The target was the bacterial ribosomal silencing factor RsfS.

Target sequence: MVETLEHIKNICELLDRKKGNDILVLDIRKLSSISDYFVIVSADSERGVKSLAENLVKDLKKKLKIKVRIDGLNDGRWVLIDSGDVITHIFHSDTRKVYDLESLWFEAKKVNPL

Starting nanobody, numbered sequentially along the chain: QVQLQESGGGLVQAGGSLRLSCAASGSTYGPESMGWYRQAPGKEREQVAGIISNGGAAYADSVKGRFTISRDNDTVYLQMNSLKPEDTAVYYCAALFIYKDGDSGFKPYWGQGTQVTVSS

Folding the sequences together gives this model.
């Protein structure tokens, strides 16, 4: 949907402005019903992961007035933020390499939201 | 509470085969993905193979053509053929549940590991 792609663009712009690394958007609509899109990003420290997550949640709540679900914030290694049609995965860079979601979901189309 | 049960490890001569299995239980919904990881002594844990709920599978370059991952609902299998001494490691099953259960939090779950030893 056009609204969802604008939502993804806003997420990616915030993550980029807050110095998130290697931002990737995957269209998973044909692969899973869990969401329409994954946004995947990393930071090089646990504090960086927590900061990206906190900034995104604050922005989503303030600008869109939607409820978001957050998991994994306390350890700063893999934070999941569900904002409806989009699930954002914020990884510590080392943890991103272990799980390698982009390889696992290789059939998903990559999306350039900008 | 999710539990993972691994089986099928053991000792085998180079060129031989083993079949690992892992069943996930304790959730209303199946996992979004399941996979096999391995850790050799003195090395970091690495992904070997993974499979998503629609059946799409991915493999590490080091095992392509020799290993096959498959699943039947909440049970994942790893067929390991043409085994090499370099494949010697503890093999771990992992399952990722992304909250289809209303009271479940996001969390990757890990099995206890099963030893695979390939002798030359």
């Amino acid at each position: 949907m056009v609204e969802t792609l604008e939502h993804i663009k806003n997420i990616c712009e915030l993550l980029d402005r807050k110095k998130g690394n290697d931002i990737l958007v995957l269209d998973i609509r044909k692969l899973s019903s869990i969401s329409d899109y994954f946004v995947i990003v990393s930071a090089d420290s646990e504090r960086g992961v927590k900061s990206l997550a906190e900034n995104l949640v604050k922005d989503l709540k303030k600008k869109l007035k939607i409820k978001v679900r957050i998991d994994g914030l306390n350890d700063g290694r893999w934070v999941l933020i569900d904002s409806g049609d989009v699930i954002t995965h914020i990884f510590h860079s080392d943890t991103r390499k272990v799980y390698d979601l982009e390889s696992l979901w290789f059939e998903a189309k990559k999306v350039n939201p900008l | 509470q999710v539990q993972l049960q691994e089986s099928g490890g053991g000792l085998v001569q180079a060129g031989g085969s083993l079949r690992l299995s892992c069943a996930a239980s304790g959730s209303t919904y199946g996992p979004e993905s399941m996979g096999w990881y391995r850790q050799a002594p003195g090395k970091e844990r690495e992904q070997v193979a993974g499979i998503i709920s629609n059946g799409g599978a991915a493999y590490a370059d080091s095992v392509k053509g020799r290993f096959t991952i498959s699943r039947d609902n909440d049970t994942v299998y790893l067929q390991m053929n043409s085994l090499k001494p370099e494949d010697t490691a503890v093999y771990y099953c992992a399952a990722l549940f992304i909250y289809k259960d209303g009271d479940s939090g996001f969390k990757p779950y890990w099995g206890q590991g099963t030893q695979v030893t390939v002798s030359s």

All structures and effects described here came from a structural model and are plausible predictions, unverified by measurement.

The first variant, I52Y, replaced a CDR2 isoleucine that lay against the target's Leu31, Leu104 and Trp105. It ranked lower than the starting design, which remained the template. The model found no reliable placement for the variant, and the tyrosine ring may have been a poor fit among these three hydrophobic side chains.

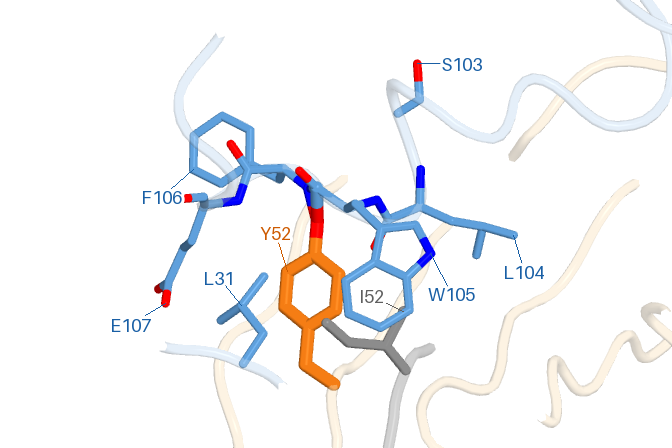
I52Y is shown near the target's Leu31, Leu104 and Trp105, with the old side chain in gray, the new one in orange and target residues in blue. Here and below, any dashes link polar atoms that lie close in one sampled model; a bond that most other predictions lack is treated as absent in the text.

Y99F removed a CDR3 hydroxyl from a residue hydrogen-bonded to the target's Asp82. The mutation was predicted to be harmless, though with no gain it was not kept. Phenylalanine rested on the target's Arg69, Asp71, Leu80 and Asp82, and the binder's Asp103 gained a backbone hydrogen bond to Arg69. These contacts may have offset the lost bond.

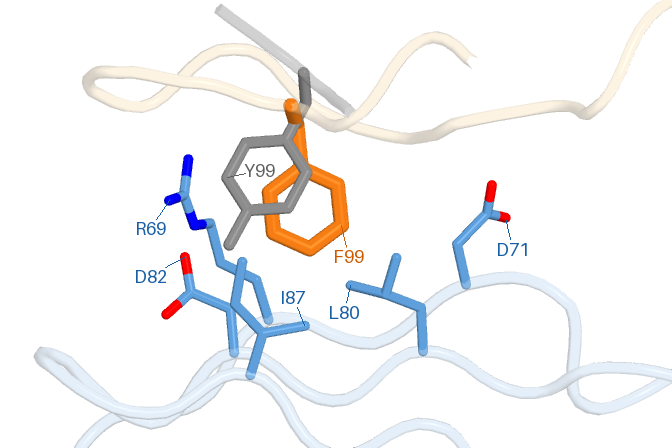
Y99F is shown with the target's Arg69, Asp71, Leu80 and Asp82.

E32D+G50P shortened a CDR1 glutamate that touched the target's Ile34 and put proline in place of a CDR2 glycine that grazed the target's Leu104. The pair was expected to hurt badly. No dependable complex emerged. Shorter reach or a constrained backbone could each have contributed.

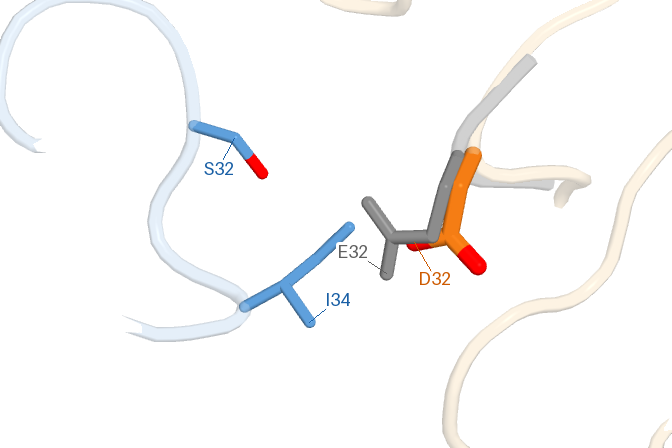
E32D is shown with the target's Ser32 and Ile34.

In N54Y, tyrosine replaced a CDR2 asparagine lying on the target's Leu31. The ranking hardly moved, and the template stayed. Tyrosine touched the same leucine and found no further partner, suggesting that the site had room for a ring but little use for one.

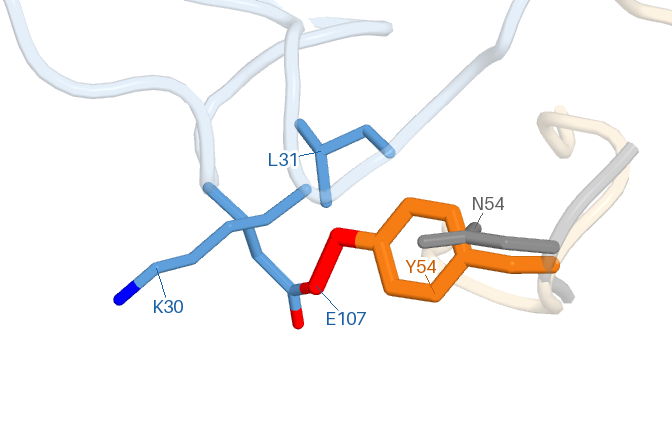
N54Y is shown with the target's Lys30, Leu31 and Glu107.

S33L enlarged a CDR1 serine that sat against the target's Leu104. This was predicted to impair binding. The variant's position on the target was uncertain, possibly because leucine needed more space than this close approach allowed.

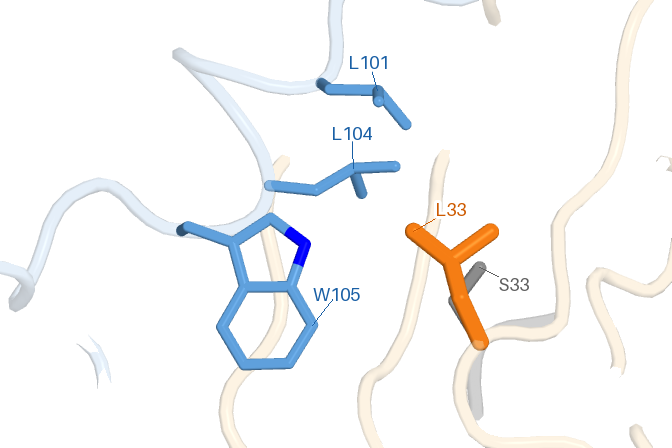
S33L is shown with the target's Leu101, Leu104 and Trp105.

L96N changed a CDR3 leucine in contact with the target's Trp78. The variant ranked far lower and could not be docked with confidence. Asparagine is close to leucine in size, so the likelier problem was a polar amide where the tryptophan had been covered by hydrocarbon.

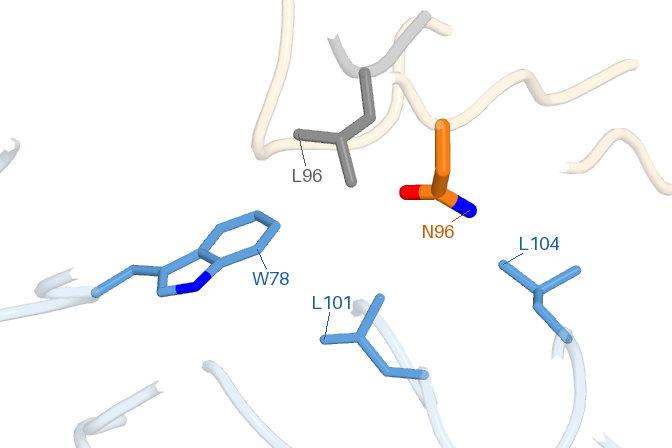
L96N is shown with the target's Trp78, Leu101 and Leu104.

G105L added a side chain to a CDR3 glycine that only brushed the target's Asp71. It was expected to make little difference and was not adopted. The leucine reached the target's Leu80 and the binder's Tyr37 met the target's Tyr99, but the binder's Phe106 left the target's Trp78. Gains and losses may have cancelled.

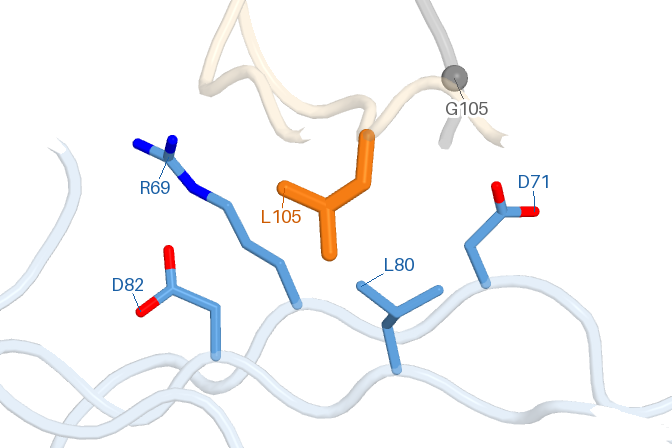
G105L is shown with the target's Arg69, Asp71, Leu80 and Asp82.

I52M+K100F altered the binder's isoleucine on the target's Leu31, Leu104 and Trp105, along with a CDR3 lysine on the target's Ile34. Together they were predicted to be very harmful. With no trustworthy pose, the contacts offered no explanation, and the effect of a more flexible residue could not be separated from that of a lost charge.

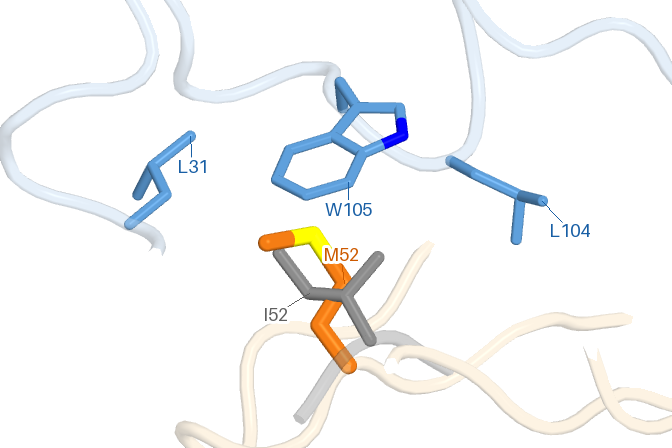
I52M is shown with the target's Leu31, Leu104 and Trp105.

S33A+P108F trimmed the binder's serine beside the target's Leu104 and replaced a CDR3 proline that rested on the target's Trp78 and Tyr99. This variant ranked far higher and became the template. Alanine lightly touched Leu104 and Trp105 of the target, while phenylalanine kept both of the proline's aromatic partners. The binder's Leu96 reached the target's Trp105, its Lys100 formed a salt bridge with Asp82, and its Gly102 backbone bonded to Arg69. The binder's Ile98 lost the target's Leu80, and its Trp110 lost a hydrogen bond to the target's Tyr99. A ring between two aromatics and a resettled CDR3 could explain the gain, but neither mutation was tested alone.

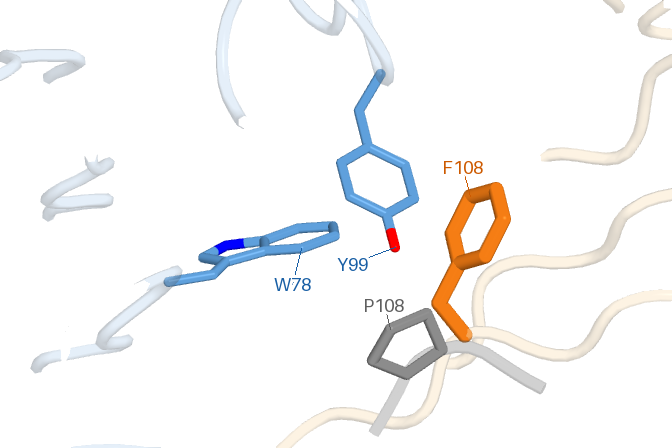
P108F is shown with the target's Trp78 and Tyr99.

A58G+F108M stripped the methyl from a CDR2 alanine touching the target's Phe106 and exchanged the new phenylalanine on the target's Trp78 and Tyr99. The combination was expected to hurt. Glycine only skimmed the target's Ser103, and methionine held Tyr99 but not Trp78. Either loss of aromatic contact could have been responsible.

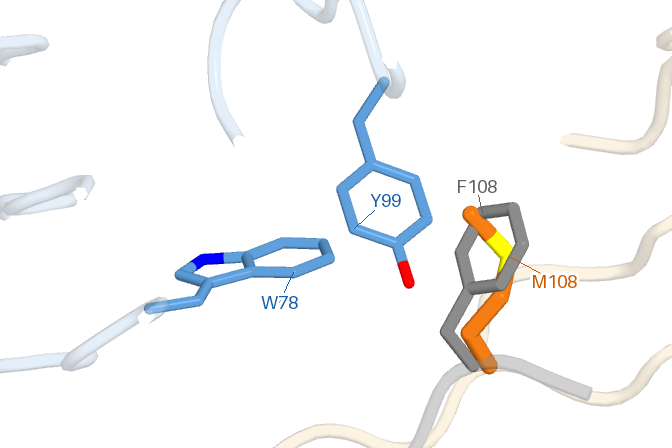
F108M is shown with the target's Trp78 and Tyr99.

N54H+F106L changed two binder residues. Asn54 lay on the target's Leu31 and, in this template, bonded to the Lys30 backbone. Phe106 in CDR3 covered the target's Asp71, Trp78 and Leu80, with a backbone hydrogen bond to Asp71. The variant ranked lower. Histidine bonded to the Leu31 backbone instead and touched the target's Leu31 and Ser32. Leucine kept the backbone bond but no longer lay against Asp71. The smaller side chain may have covered the patch less well, though the histidine could also have been at fault.

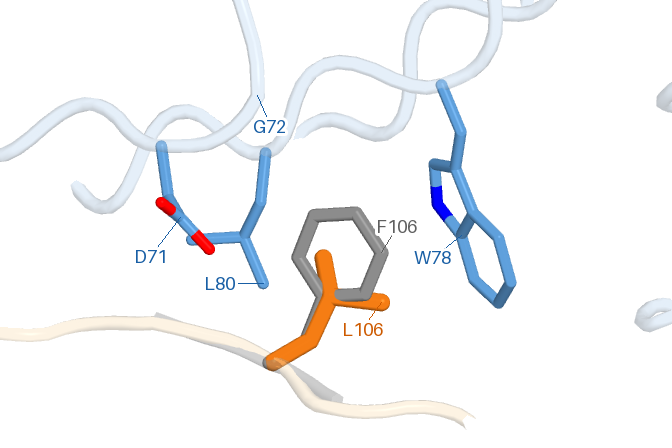
F106L is shown with the target's Asp71, Gly72, Trp78 and Leu80.

I98Y put a ring in place of a CDR3 isoleucine touching the target's Ile34. It was predicted to impair binding severely. Yet tyrosine contacted the target's Ile34, Leu80 and Ile87 and hydrogen-bonded to Asp82, and the binder's Phe106 gained the target's Ile34, Phe38 and His89. The binder's Lys100 lost its bond to the target's Gly84 backbone, and its Ser104 left Asp82. The added contacts did not explain the outcome, although they may have reflected a loop displaced by the larger residue.

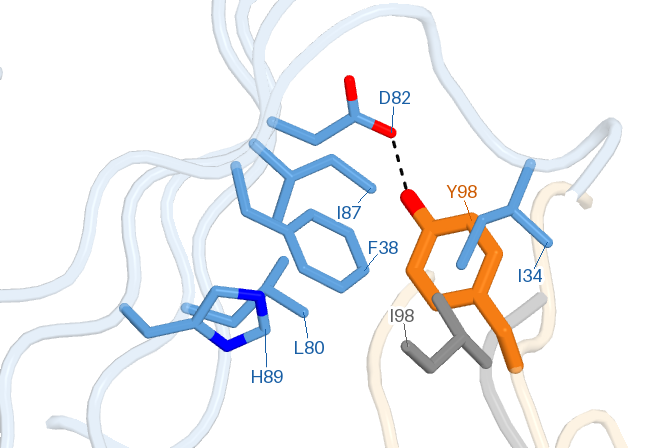
I98Y is shown with the target's Ile34, Leu80, Asp82 and Ile87.

A58G+F108E again removed the binder's methyl next to the target's Phe106, this time with glutamate replacing the phenylalanine on the target's Trp78 and Tyr99. The pair ranked far lower, and the model could not settle on a complex. Since the same glycine had cost less alongside methionine, a charge against the two aromatic rings was the probable source of the extra penalty.

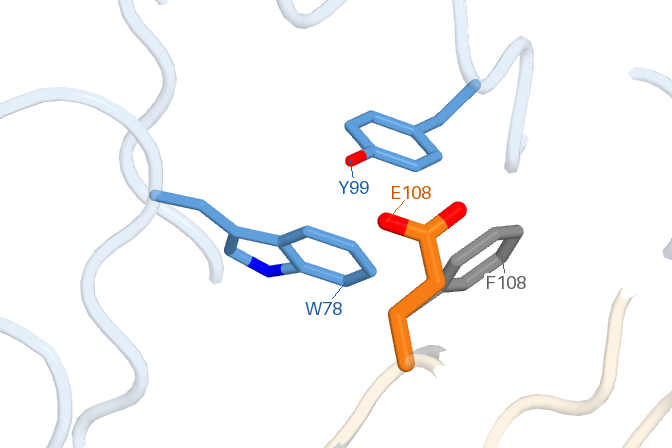
F108E is shown with the target's Trp78 and Tyr99, with the variant laid onto the template's pose.

I52L swapped the binder's isoleucine on the target's Leu31, Leu104 and Trp105 for its isomer. The mutation was expected to hurt greatly. Leucine retained Leu104 and Trp105 but lost Leu31. Size and hydrophobicity were essentially unchanged, so the site appeared to depend on side-chain shape.

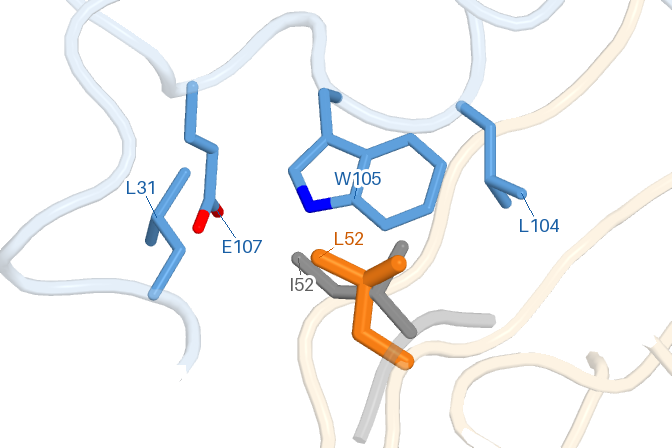
I52L is shown with the target's Leu31, Leu104 and Trp105.

I52T+I98N made two binder isoleucines polar, the first lying on the target's Leu31, Leu104 and Trp105 and the second on its Ile34. A large impairment of binding was predicted, and no convincing pose was found. Threonine preserved the branching of isoleucine, but both mutations removed hydrophobic surface, and either could have driven the drop.

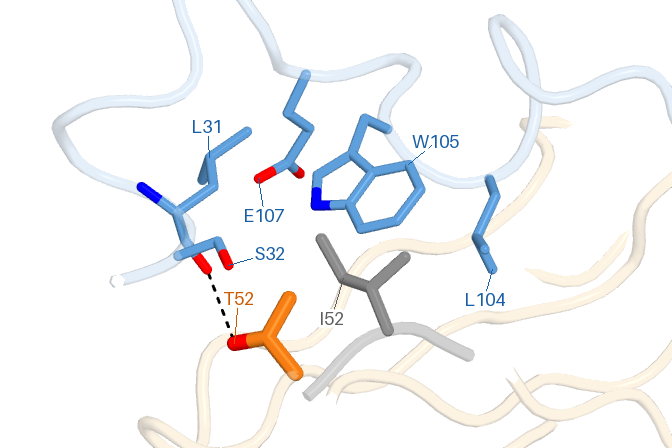
I52T is shown with the target's Leu31, Leu104 and Trp105.

G50R+F106L replaced the binder's glycine near the target's Leu104 and its phenylalanine on the target's Asp71, Trp78 and Leu80. This was predicted to be strongly harmful. The binding mode became uncertain, whereas F106L had kept a pose when paired with N54H. That suggested a long, charged arginine did not fit where glycine had been.

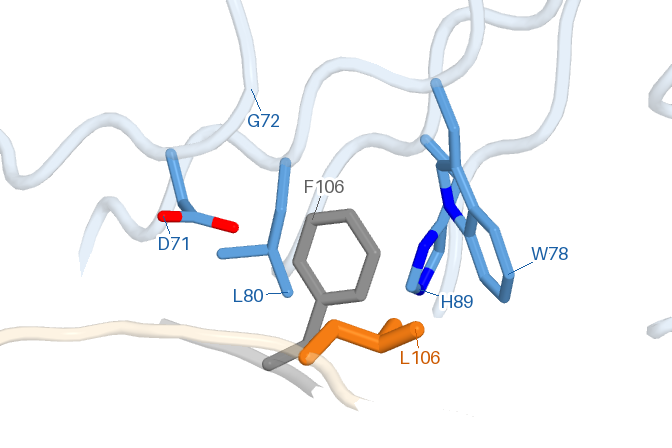
F106L is shown with the target's Asp71, Trp78, Leu80 and His89.

E32D, on its own, shortened the binder's glutamate, which in this template touched the target's Ile34 and hydrogen-bonded to its Ser32. The variant ranked far lower. Aspartate kept Ile34 but lost the hydrogen bond. The binder's Asn54, Leu96 and Lys100 also lost contacts with the target's Leu31, Trp78 and Gly84, respectively. With the charge unchanged, glutamate's extra reach seemed to be what helped seat the binder.

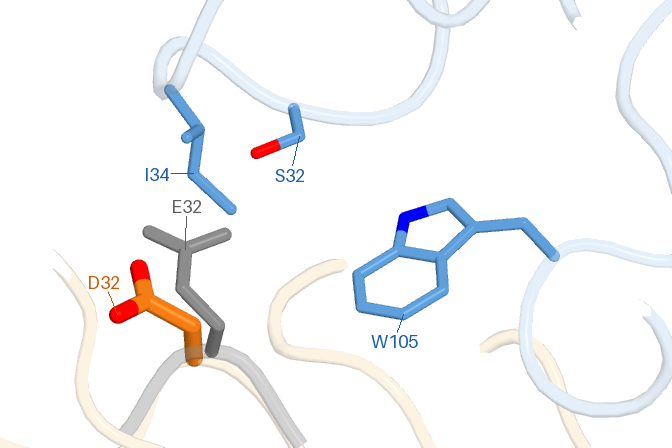
E32D is shown with the target's Ser32, Ile34 and Trp105.

G105L was then made in the template carrying S33A+P108F, where the binder's glycine grazed the target's Asp71 and Leu80. It was predicted to improve binding and was kept. Leucine lay across the target's Arg69, Ile70, Asp71, Leu80, Ile81 and Asp82 and formed a backbone hydrogen bond to Asp71. The backbones of the binder's Tyr99 and Ser104 bonded to the target's Arg69, although Ser104 gave up its packing on Arg69 and its contacts with Asp82. The mutation had been neutral in the starting design, so its benefit probably depended on how the earlier pair had positioned CDR3.

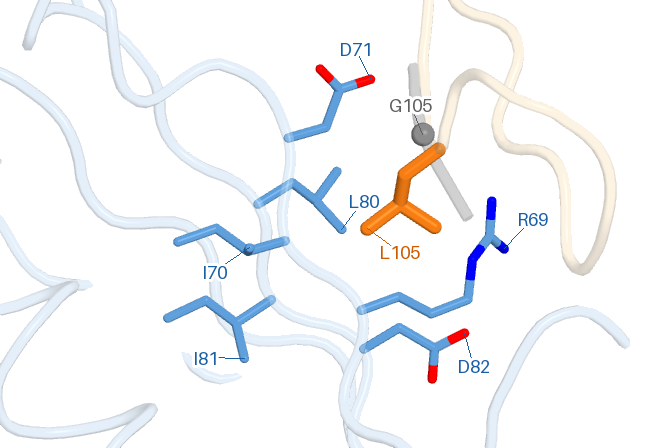
G105L is shown with the target's Arg69, Ile70, Asp71, Leu80, Ile81 and Asp82.

The best design overall carried S33A+G105L+P108F. It ranked far higher than the starting nanobody, and its interface was predicted with confidence.

Final sequence: QVQLQESGGGLVQAGGSLRLSCAASGSTYGPEAMGWYRQAPGKEREQVAGIISNGGAAYADSVKGRFTISRDNDTVYLQMNSLKPEDTAVYYCAALFIYKDGDSLFKFYWGQGTQVTVSS

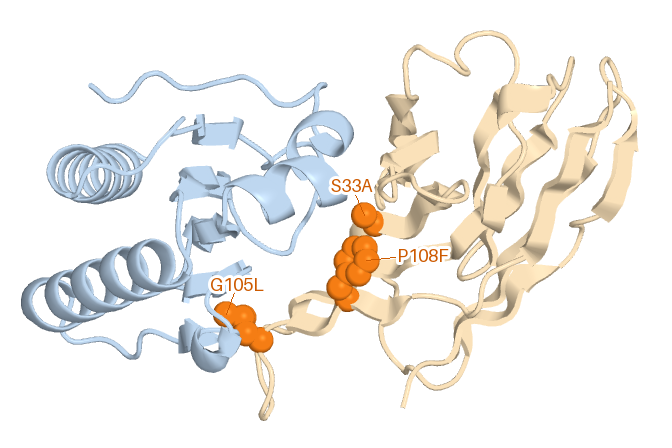
The final complex is shown with the target in pale blue, the binder in pale orange and the side chains that differ from the start as orange spheres.

Overall, the predictions favored closely fitted hydrophobic side chains on two parts of RsfS. The patch formed by the target's Leu31, Leu104 and Trp105 preferred isoleucine at binder position 52, with small residues nearby at 33 and 50. The surface around the target's Trp78, Leu80 and Tyr99 was best served by the binder's Leu96, Phe106 and Phe108, joined by Leu105 once S33A+P108F was present. Support for Ala33, Gly50, Ala58, Lys100, Phe106 and Phe108 in the binder came only from paired mutations.

Around the target's Ile34, the model favored the binder's Ile98 and the full length of its Glu32. The best design also had a salt bridge from its Lys100 to the target's Asp82 and CDR3 backbone hydrogen bonds to the target's Arg69 and Asp71. Binder positions 54 and 99 tolerated tyrosine and phenylalanine, respectively, without gain. The predictions argued against added bulk at binder positions 33, 50 and 98, against polar or charged side chains facing the target's Trp78, and against even the seemingly conservative I52L and E32D.